Nanobody designs against an mRNA interferase

Target, an mRNA interferase from the Terrabacteria group: MRRGEIRWADLDPGRGAESNKRRPAVIVSNDGANTTAARLGRGVITVVPVTSNIDRVYPFQVLLPSATTGLAHDSKAQAEQVRSIAGERVGSLIGTVTGVQLAALDEALRLHLAL

Starting nanobody: QVQLVESGGGLVQAGGSLRLSCAASGRGLLNQIMGWFRQAPGKEREIVGAILPVAGSTYYADSVRGRVTISRDYAQNTVYLQMNSLKPEDTAVYYCAASMTWRRGKPGLPEEYTYWGQGTQVTVSS

Folding the sequences together gives this model.
Amino acid sequence: MRRGEIRWADLDPGRGAESNKRRPAVIVSNDGANTTAARLGRGVITVVPVTSNIDRVYPFQVLLPSATTGLAHDSKAQAEQVRSIAGERVGSLIGTVTGVQLAALDEALRLHLAL
Amino acid sequence: QVQLVESGGGLVQAGGSLRLSCAASGRGLLNQIMGWFRQAPGKEREIVGAILPVAGSTYYADSVRGRVTISRDYAQNTVYLQMNSLKPEDTAVYYCAASMTWRRGKPGLPEEYTYWGQGTQVTVSS
């Protein structure tokens, strides 16, 4: 598992506007943490959920076209829904965001988190 | 805070081509929708086209479809408007604009854009 990978993730039932169900997600935790979680078969992975509902894309969200990501539909990453999940909830690889897409996601996270 | 500076305007003969540039600086540049607008004397500002962040999907006004191309250079933070087969009706001040929010089907509304350049004049002679 590496930062910038798009994987299926089992997202616990959300509350309110939070995403729920099994959905694509972008791994955003650092690779040191990702490697440790994979080696131990436990621990946490930080992800940004992905949705195909792109009627509106806010500054804290990143458009992810299907053509460059391997996603079935044009989608968006929702940095405002960044969350930690158990490593065993991270599933199979769908694709990897491009360098430009990852940089845009970094900007979206910084914006939302006021960093 | 985003700053936008247009360049590349000038006088061109009908049927000719011109490439406009918009240099962007500031924060959040990778997530911005960038648009090109134009305003002819006595008319309202109208969209020419827009380019979405990251993916580079483009939208063009019907009046220019097939004659213009918008492209983006992320390394230089610059957006280009290539205009071909220019007509006297294309004479206008051309503006670069940036939006932090995108709505599907709505990139043509000037009120969706927060940041604006000062404009560059394009004159197409008969």
């Amino acid at each position: 598992m590496r930062r910038g990978e798009i994987r299926w993730a089992d997202l616990d039932p959300g509350r309110g506007a939070e995403s729920n169900k099994r959905r694509p997600a972008v791994i955003v935790s650092n690779d040191g943490a990702n490697t440790t979680a994979a080696r131990l078969g436990r621990g946490v992975i930080t992800v940004v959920p992905v949705t195909s509902n792109i009627d509106r894309v806010y500054p804290f969200q990143v458009l992810l076209p299907s053509a460059t990501t391997g996603l079935a539909h044009d989608s968006k990453a929702q940095a405002e829904q960044v969350r930690s999940i158990a490593g065993e909830r991270v599933g199979s690889l769908i694709g990897t965001v491009t360098g430009v897409q990852l940089a845009a996601l970094d900007e979206a996270l910084r914006l939302h988190l006021a960093l | 805070q985003v700053q936008l500076v247009e360049s590349g305007g000038g006088l061109v003969q009908a049927g000719g081509s011109l490439r406009l540039s918009c240099a962007a600086s500031g924060r959040g540049l990778l997530n911005q929708i960038m648009g090109w607008f134009r305003q002819a004397p006595g008319k309202e500002r109208e969209i020419v086209g827009a380019i979405l962040p990251v993916a580079g999907s483009t939208y063009y006004a019907d009046s220019v479809r097939g004659r213009v191309t918008i492209s983006r250079d992320y390394a230089q933070n610059t957006v280009y408007l290539q205009m071909n087969s220019l007509k006297p009706e294309d004479t206008a001040v051309y503006y670069c604009a940036a939006s932090m929010t995108w709505r599907r089907g709505k990139p043509g509304l000037p009120e969706e854009y927060t940041y604006w350049g000062q404009g560059t004049q394009v004159t197409v002679s008969s």

The target site comprised loop residues Ile54 to Pro59 and Pro65, strand residues Gln61 to Leu63, and a helical surface between Val100 and Leu111. Numbering is sequential along each chain, without an antibody scheme. All structures and binding effects here were model predictions, and experiments might show otherwise. The starting nanobody could not be placed reliably on the target.

Design 1. In the L52K and R103I variant, predicted recognition of the target was poorer than at the start. The pair added a charge to CDR2 and removed one from CDR3, but neither binder had a dependable placement, so contacts offered no explanation.

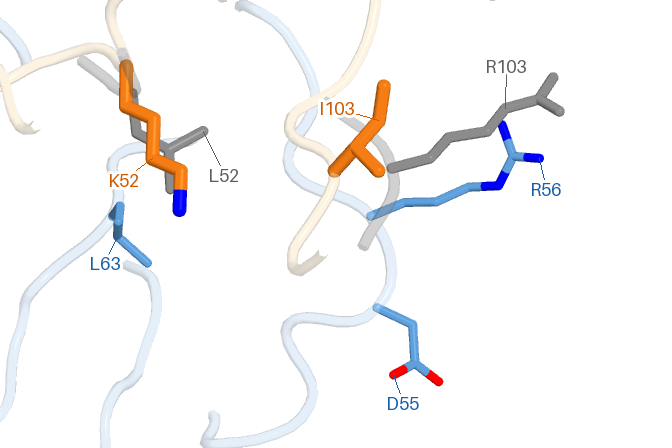
Binder substitutions L52K and R103I with target Asp55, Arg56 and Leu63, showing old side chains in gray, new ones in orange and target residues in blue. These views use one predicted model apiece and draw its polar contacts as dashes; the text follows the consensus of the predictions, so the two can differ.

Design 2. The binder with L30D and N31L was predicted to underperform the starting nanobody. These substitutions reversed the order of hydrophobic and polar side chains in CDR1, and the binding position stayed uncertain.

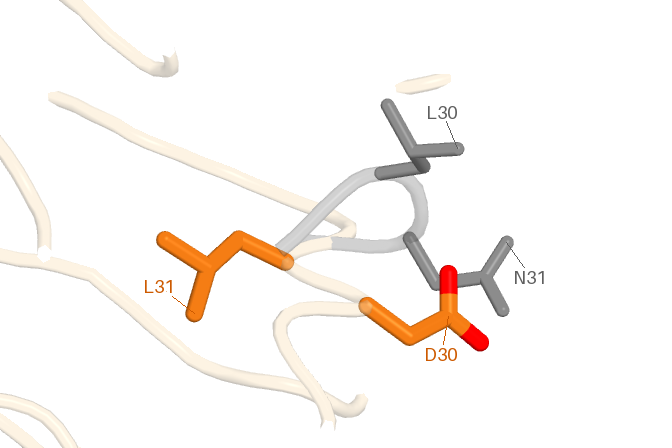
L30D and N31L, with the old binder laid onto the new pose and no target residue near enough to draw.

Design 3. The computed effect of L30D and R104E on binding was a reduction. Both added acidic side chains, in CDR1 and CDR3 respectively, and again there were no trustworthy contacts to interpret.

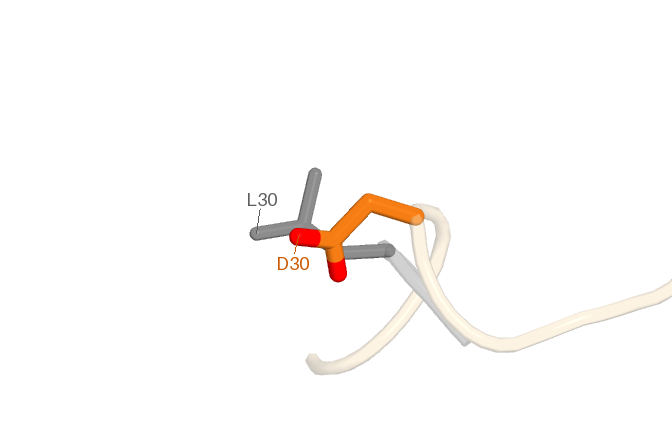
L30D, with the old binder overlaid on the new pose and no target residue within drawing range.

Design 4. Introducing N31D decreased predicted affinity. A neutral CDR1 amide became a carboxylate of similar size, without settling the placement. The starting sequence remained the best design so far.

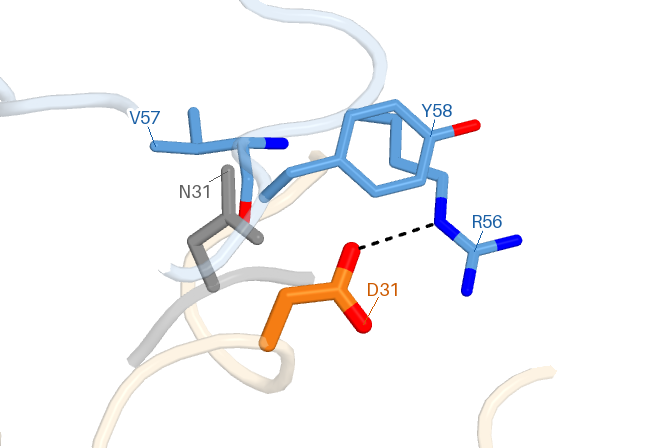
N31D with target Arg56, Val57 and Tyr58, the old binder laid onto the new pose.

Design 5. On a quick pass, V54A with W102Y seemed to help predicted binding, and a defined interface appeared. Binder Ala54 in CDR2 rested against target Gln101. Binder Tyr102 in CDR3 lay against target Val57, and their backbones formed a hydrogen bond. Smaller side chains may have let the loops approach more closely, though neither substitution could be credited alone. Both were carried forward.

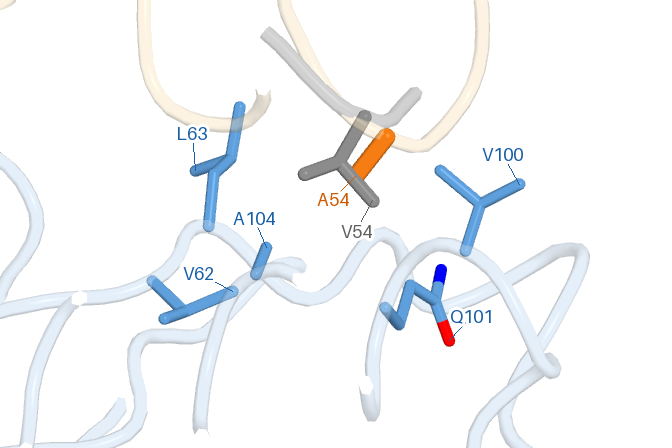
V54A with target Val62, Leu63, Val100, Gln101 and Ala104.

Design 6. In the A54L and Y102A variant, modelled recognition was far poorer than in design 5. The binder lost its defined placement, which had included Ala54 against target Gln101 and Tyr102 against target Val57. Leucine may have crowded the first contact, or alanine may have offered too little surface at the second.

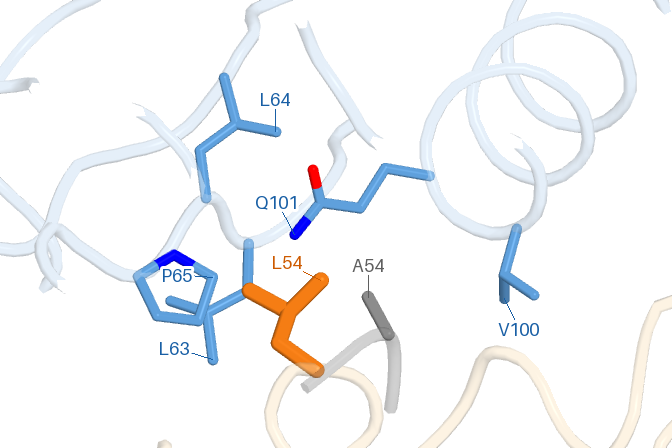
A54L with target Leu63, Leu64, Pro65, Val100 and Gln101, the variant laid onto the earlier pose.

Design 7. The binder with L52F and T101I was predicted to fall far short of the best design so far. Binder Leu52 had contacted target Leu63, and binder Thr101 had contacted target Tyr58. Both replacements were larger and hydrophobic, yet the placement became unreliable, possibly because one of them fitted its space poorly.

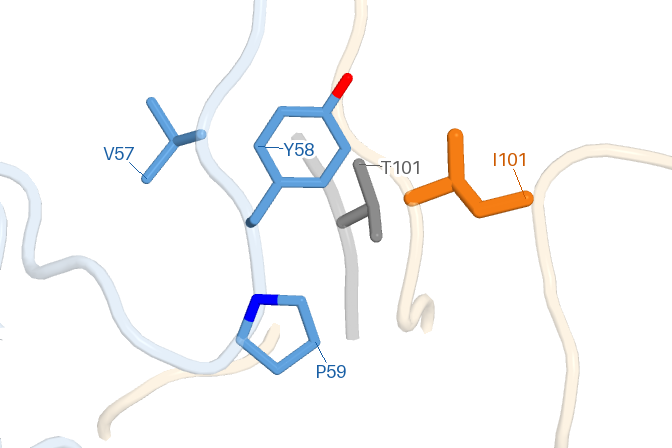
T101I with target Val57, Tyr58 and Pro59, the variant overlaid on the earlier pose.

Design 8. The computed effect of L30M and Y102D was a large reduction in binding, with no dependable interface. Binder Leu30 had sat against target Ala103, Ala104 and Glu107, with a backbone hydrogen bond to Glu107. Methionine kept the hydrophobic character but changed the shape. Aspartate replaced the binder ring beside target Val57 with a charge, plausibly a poor partner for valine.

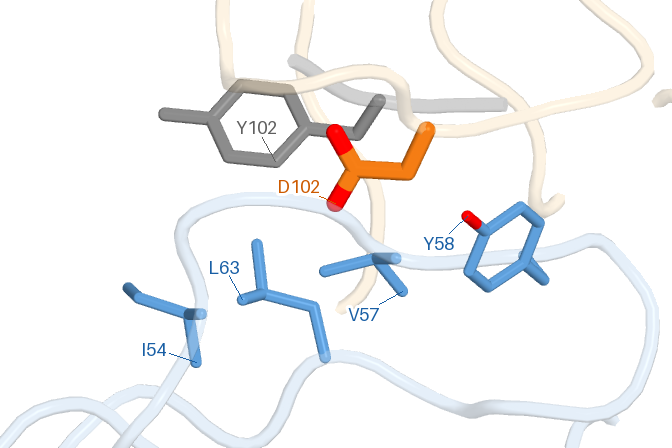
Y102D with target Ile54, Val57, Tyr58 and Leu63, the variant laid onto the earlier pose.

Design 9. Introducing G28A and L30R sharply decreased predicted affinity and left the placement uncertain. Binder Gly28 had only grazed target Glu107, while Leu30 had covered the adjoining alanines. Arginine might have paired with that glutamate, but no benefit emerged. Lost hydrophobic contact or a stiffer CDR1 could have been responsible.

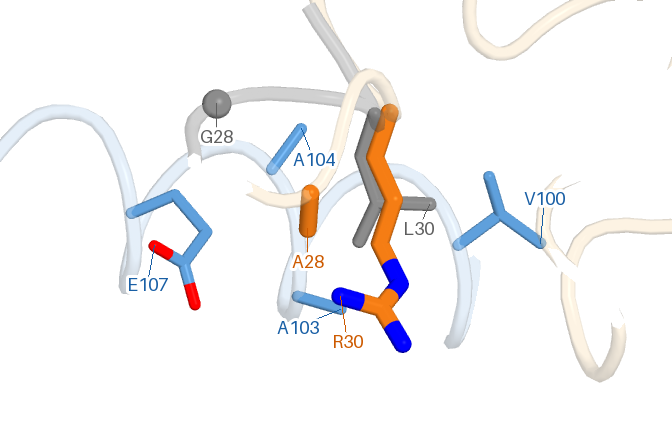
G28A and L30R with target Val100, Ala103, Ala104 and Glu107.

Design 10. A first look at P53V suggested far better predicted binding than design 5. Binder Pro53 had made no consistent contact, and Val53 merely brushed target Val100, but the whole binder shifted. Its Leu30 gave up target Ala103, Ala104 and the hydrogen bond to Glu107, and reached Leu111. Binder Leu29 gained contact with target Glu107, and binder Gln32 with target Val57. The benefit was probably indirect, with removal of the proline ring letting CDR2 adjust and the binder reseat. P53V was kept.

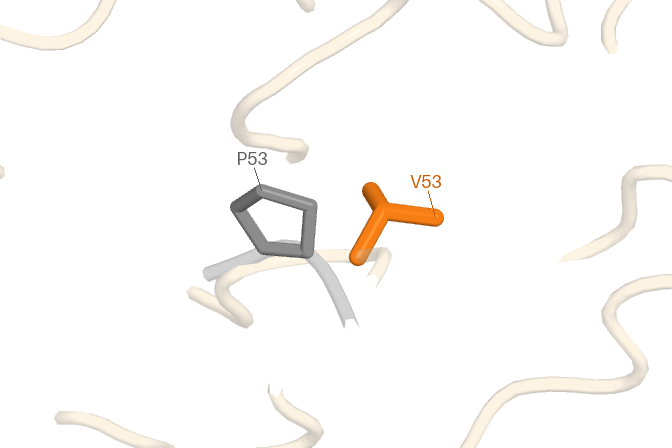
P53V, with no target residue close enough to be drawn.

Design 11. In the R103E and G108H variant, predicted recognition was better than in design 10. Binder Arg103 had pressed against the like-charged target Arg56, whereas Glu103 formed a salt bridge with it. Binder position 108 had no persistent contact before or after, so charge reversal was the likelier cause, although it was not tested alone.

Elsewhere, binder Arg27 gained a salt bridge to target Glu107, and binder Leu29 settled onto target Ala103 and Ala104. Binder Tyr74 left target Ala104, and binder Arg104 left target Ile54. Both substitutions were carried forward.

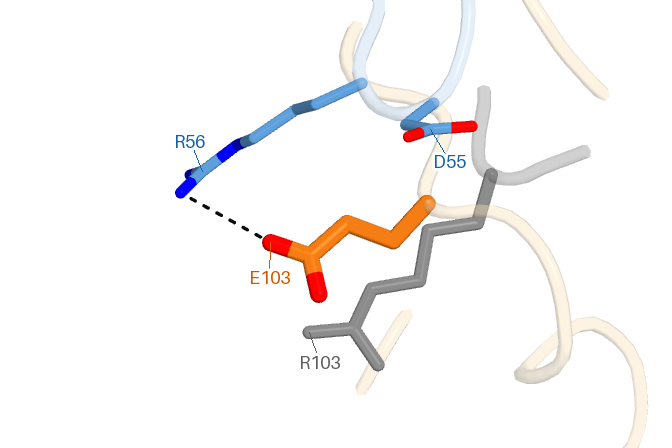
R103E with target Asp55 and Arg56.

Design 12. The binder with L29F and Y102L was predicted to do far worse than design 11 and could not be placed reliably. Binder Leu29 had fitted against target Ala103, Ala104 and Glu107, where phenylalanine may have been too bulky. Leucine at binder position 102 could in principle have kept the backbone hydrogen bond to target Val57, but lacked the flat ring that may have supported it.

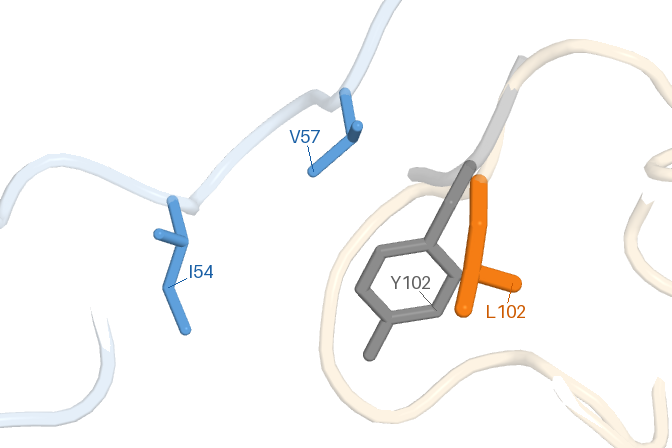
Y102L with target Ile54 and Val57.

Design 13. The computed effect of A55I and T101R on binding was about neutral. Binder Ala55 had only skimmed target Leu63 and Pro65, while Ile55 lay against both and reached target Asp74. Binder Thr101 had contacted target Arg56, but Arg101 only brushed target Val57 and Pro59. Contacts from binder Leu29 to target Glu107 and binder Ala75 to target Val100 also disappeared. Gains and losses may have cancelled, and neither substitution was kept.

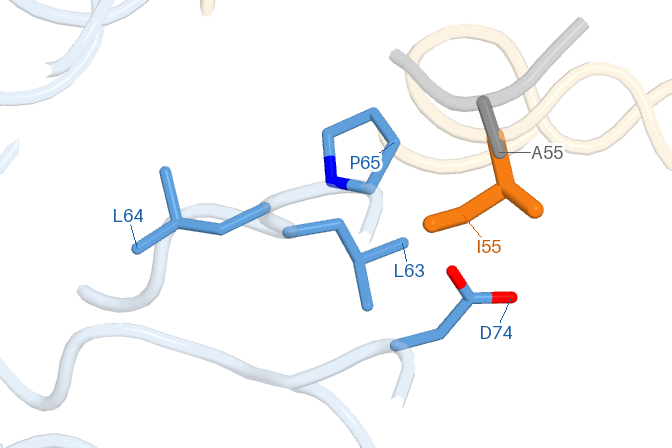
A55I with target Leu63, Leu64, Pro65 and Asp74.

Design 14. Introducing M100F and R104K greatly decreased predicted affinity. Binder Phe100 contacted target Pro59, as methionine had. Binder Lys104 kept arginine's contact and backbone hydrogen bond with target Asp55 but lost the salt bridge, perhaps for want of arginine's reach and broad charged group.

The binder also shifted. Its Leu30 gained target Ala103 and Ala104, and its Asn31 hydrogen-bonded to the latter's backbone. However, binder Arg27 lost target Glu107 and Leu111, and binder Leu29 lost target Ala103. Either substitution could have driven the move.

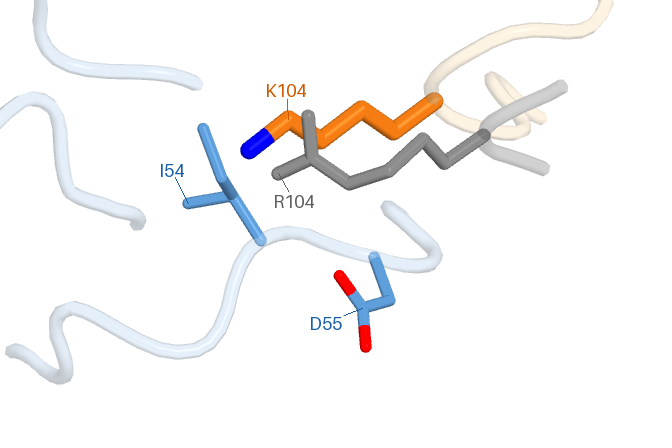
R104K with target Ile54 and Asp55.

Design 15. On a quick pass, Q32N with A54V seemed to hurt predicted binding badly. Binder Gln32 had rested on target Val57 and hydrogen-bonded to the backbones of Tyr58 and Gln61. The shorter asparagine barely reached this stretch. Binder Ala54 had contacted target Leu63, whereas Val54 met Val100, Gln101 and Ala104 instead.

Binder Leu29 left target Ala103 and Ala104, while binder Arg27 left target Leu111 and approached the like-charged Arg110. Lost hydrogen bonds and extra bulk were both plausible causes.

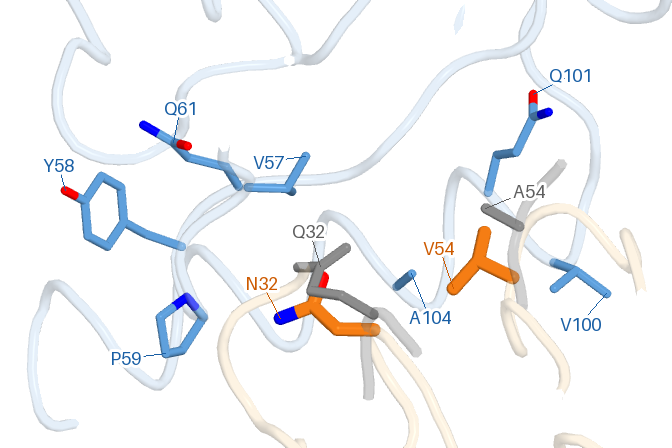
Q32N and A54V with target Val57, Tyr58, Pro59, Gln61, Val100, Gln101 and Ala104.

Design 11 was the best overall, carrying P53V, V54A, W102Y, R103E and G108H. It had a confidently modelled interface and far better predicted binding than the start.

Final sequence: QVQLVESGGGLVQAGGSLRLSCAASGRGLLNQIMGWFRQAPGKEREIVGAILVAAGSTYYADSVRGRVTISRDYAQNTVYLQMNSLKPEDTAVYYCAASMTYERGKPHLPEEYTYWGQGTQVTVSS

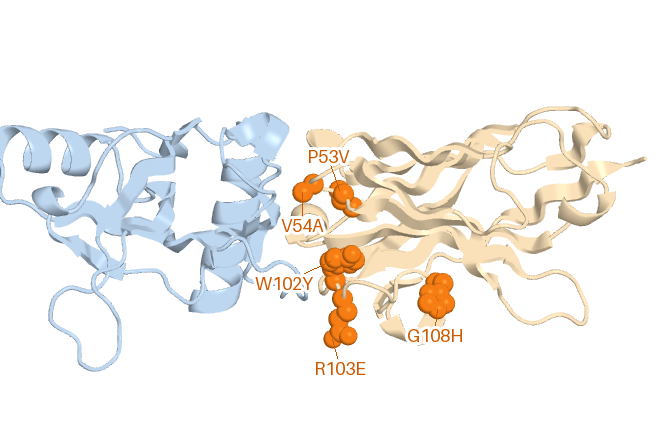
The final complex, with the target pale blue, the binder pale orange and side chains that differ from the start as orange spheres.

Along the target loop, the predictions favored a CDR3 with complementary charges: binder Arg104 for target Asp55 and binder Glu103 for target Arg56. Binder Tyr102 lay on target Val57 with their backbones paired, and binder Met100 rested on target Pro59. Binder Gln32 supplied a polar side chain long enough to reach the backbones of target Tyr58 and Gln61.

On the helical surface, the predictions favored leucines at binder positions 29 and 30, covering target Ala103, Ala104, Glu107, Ala108 and Leu111, with binder Arg27 pairing with target Glu107. The binder's framework Tyr74 and Ala75 contacted target Val100. In CDR2, valine was preferred to proline at position 53, alongside a small alanine at 54 against target Leu63.

The predictions argued against a positive charge facing target Arg56, more bulk at binder positions 29 or 54, a charge at 30, a non-aromatic residue at 102, and shorter side chains at 32 or 104. These cautions came from paired substitutions, so they were less certain than the preference at position 53, which was tested alone.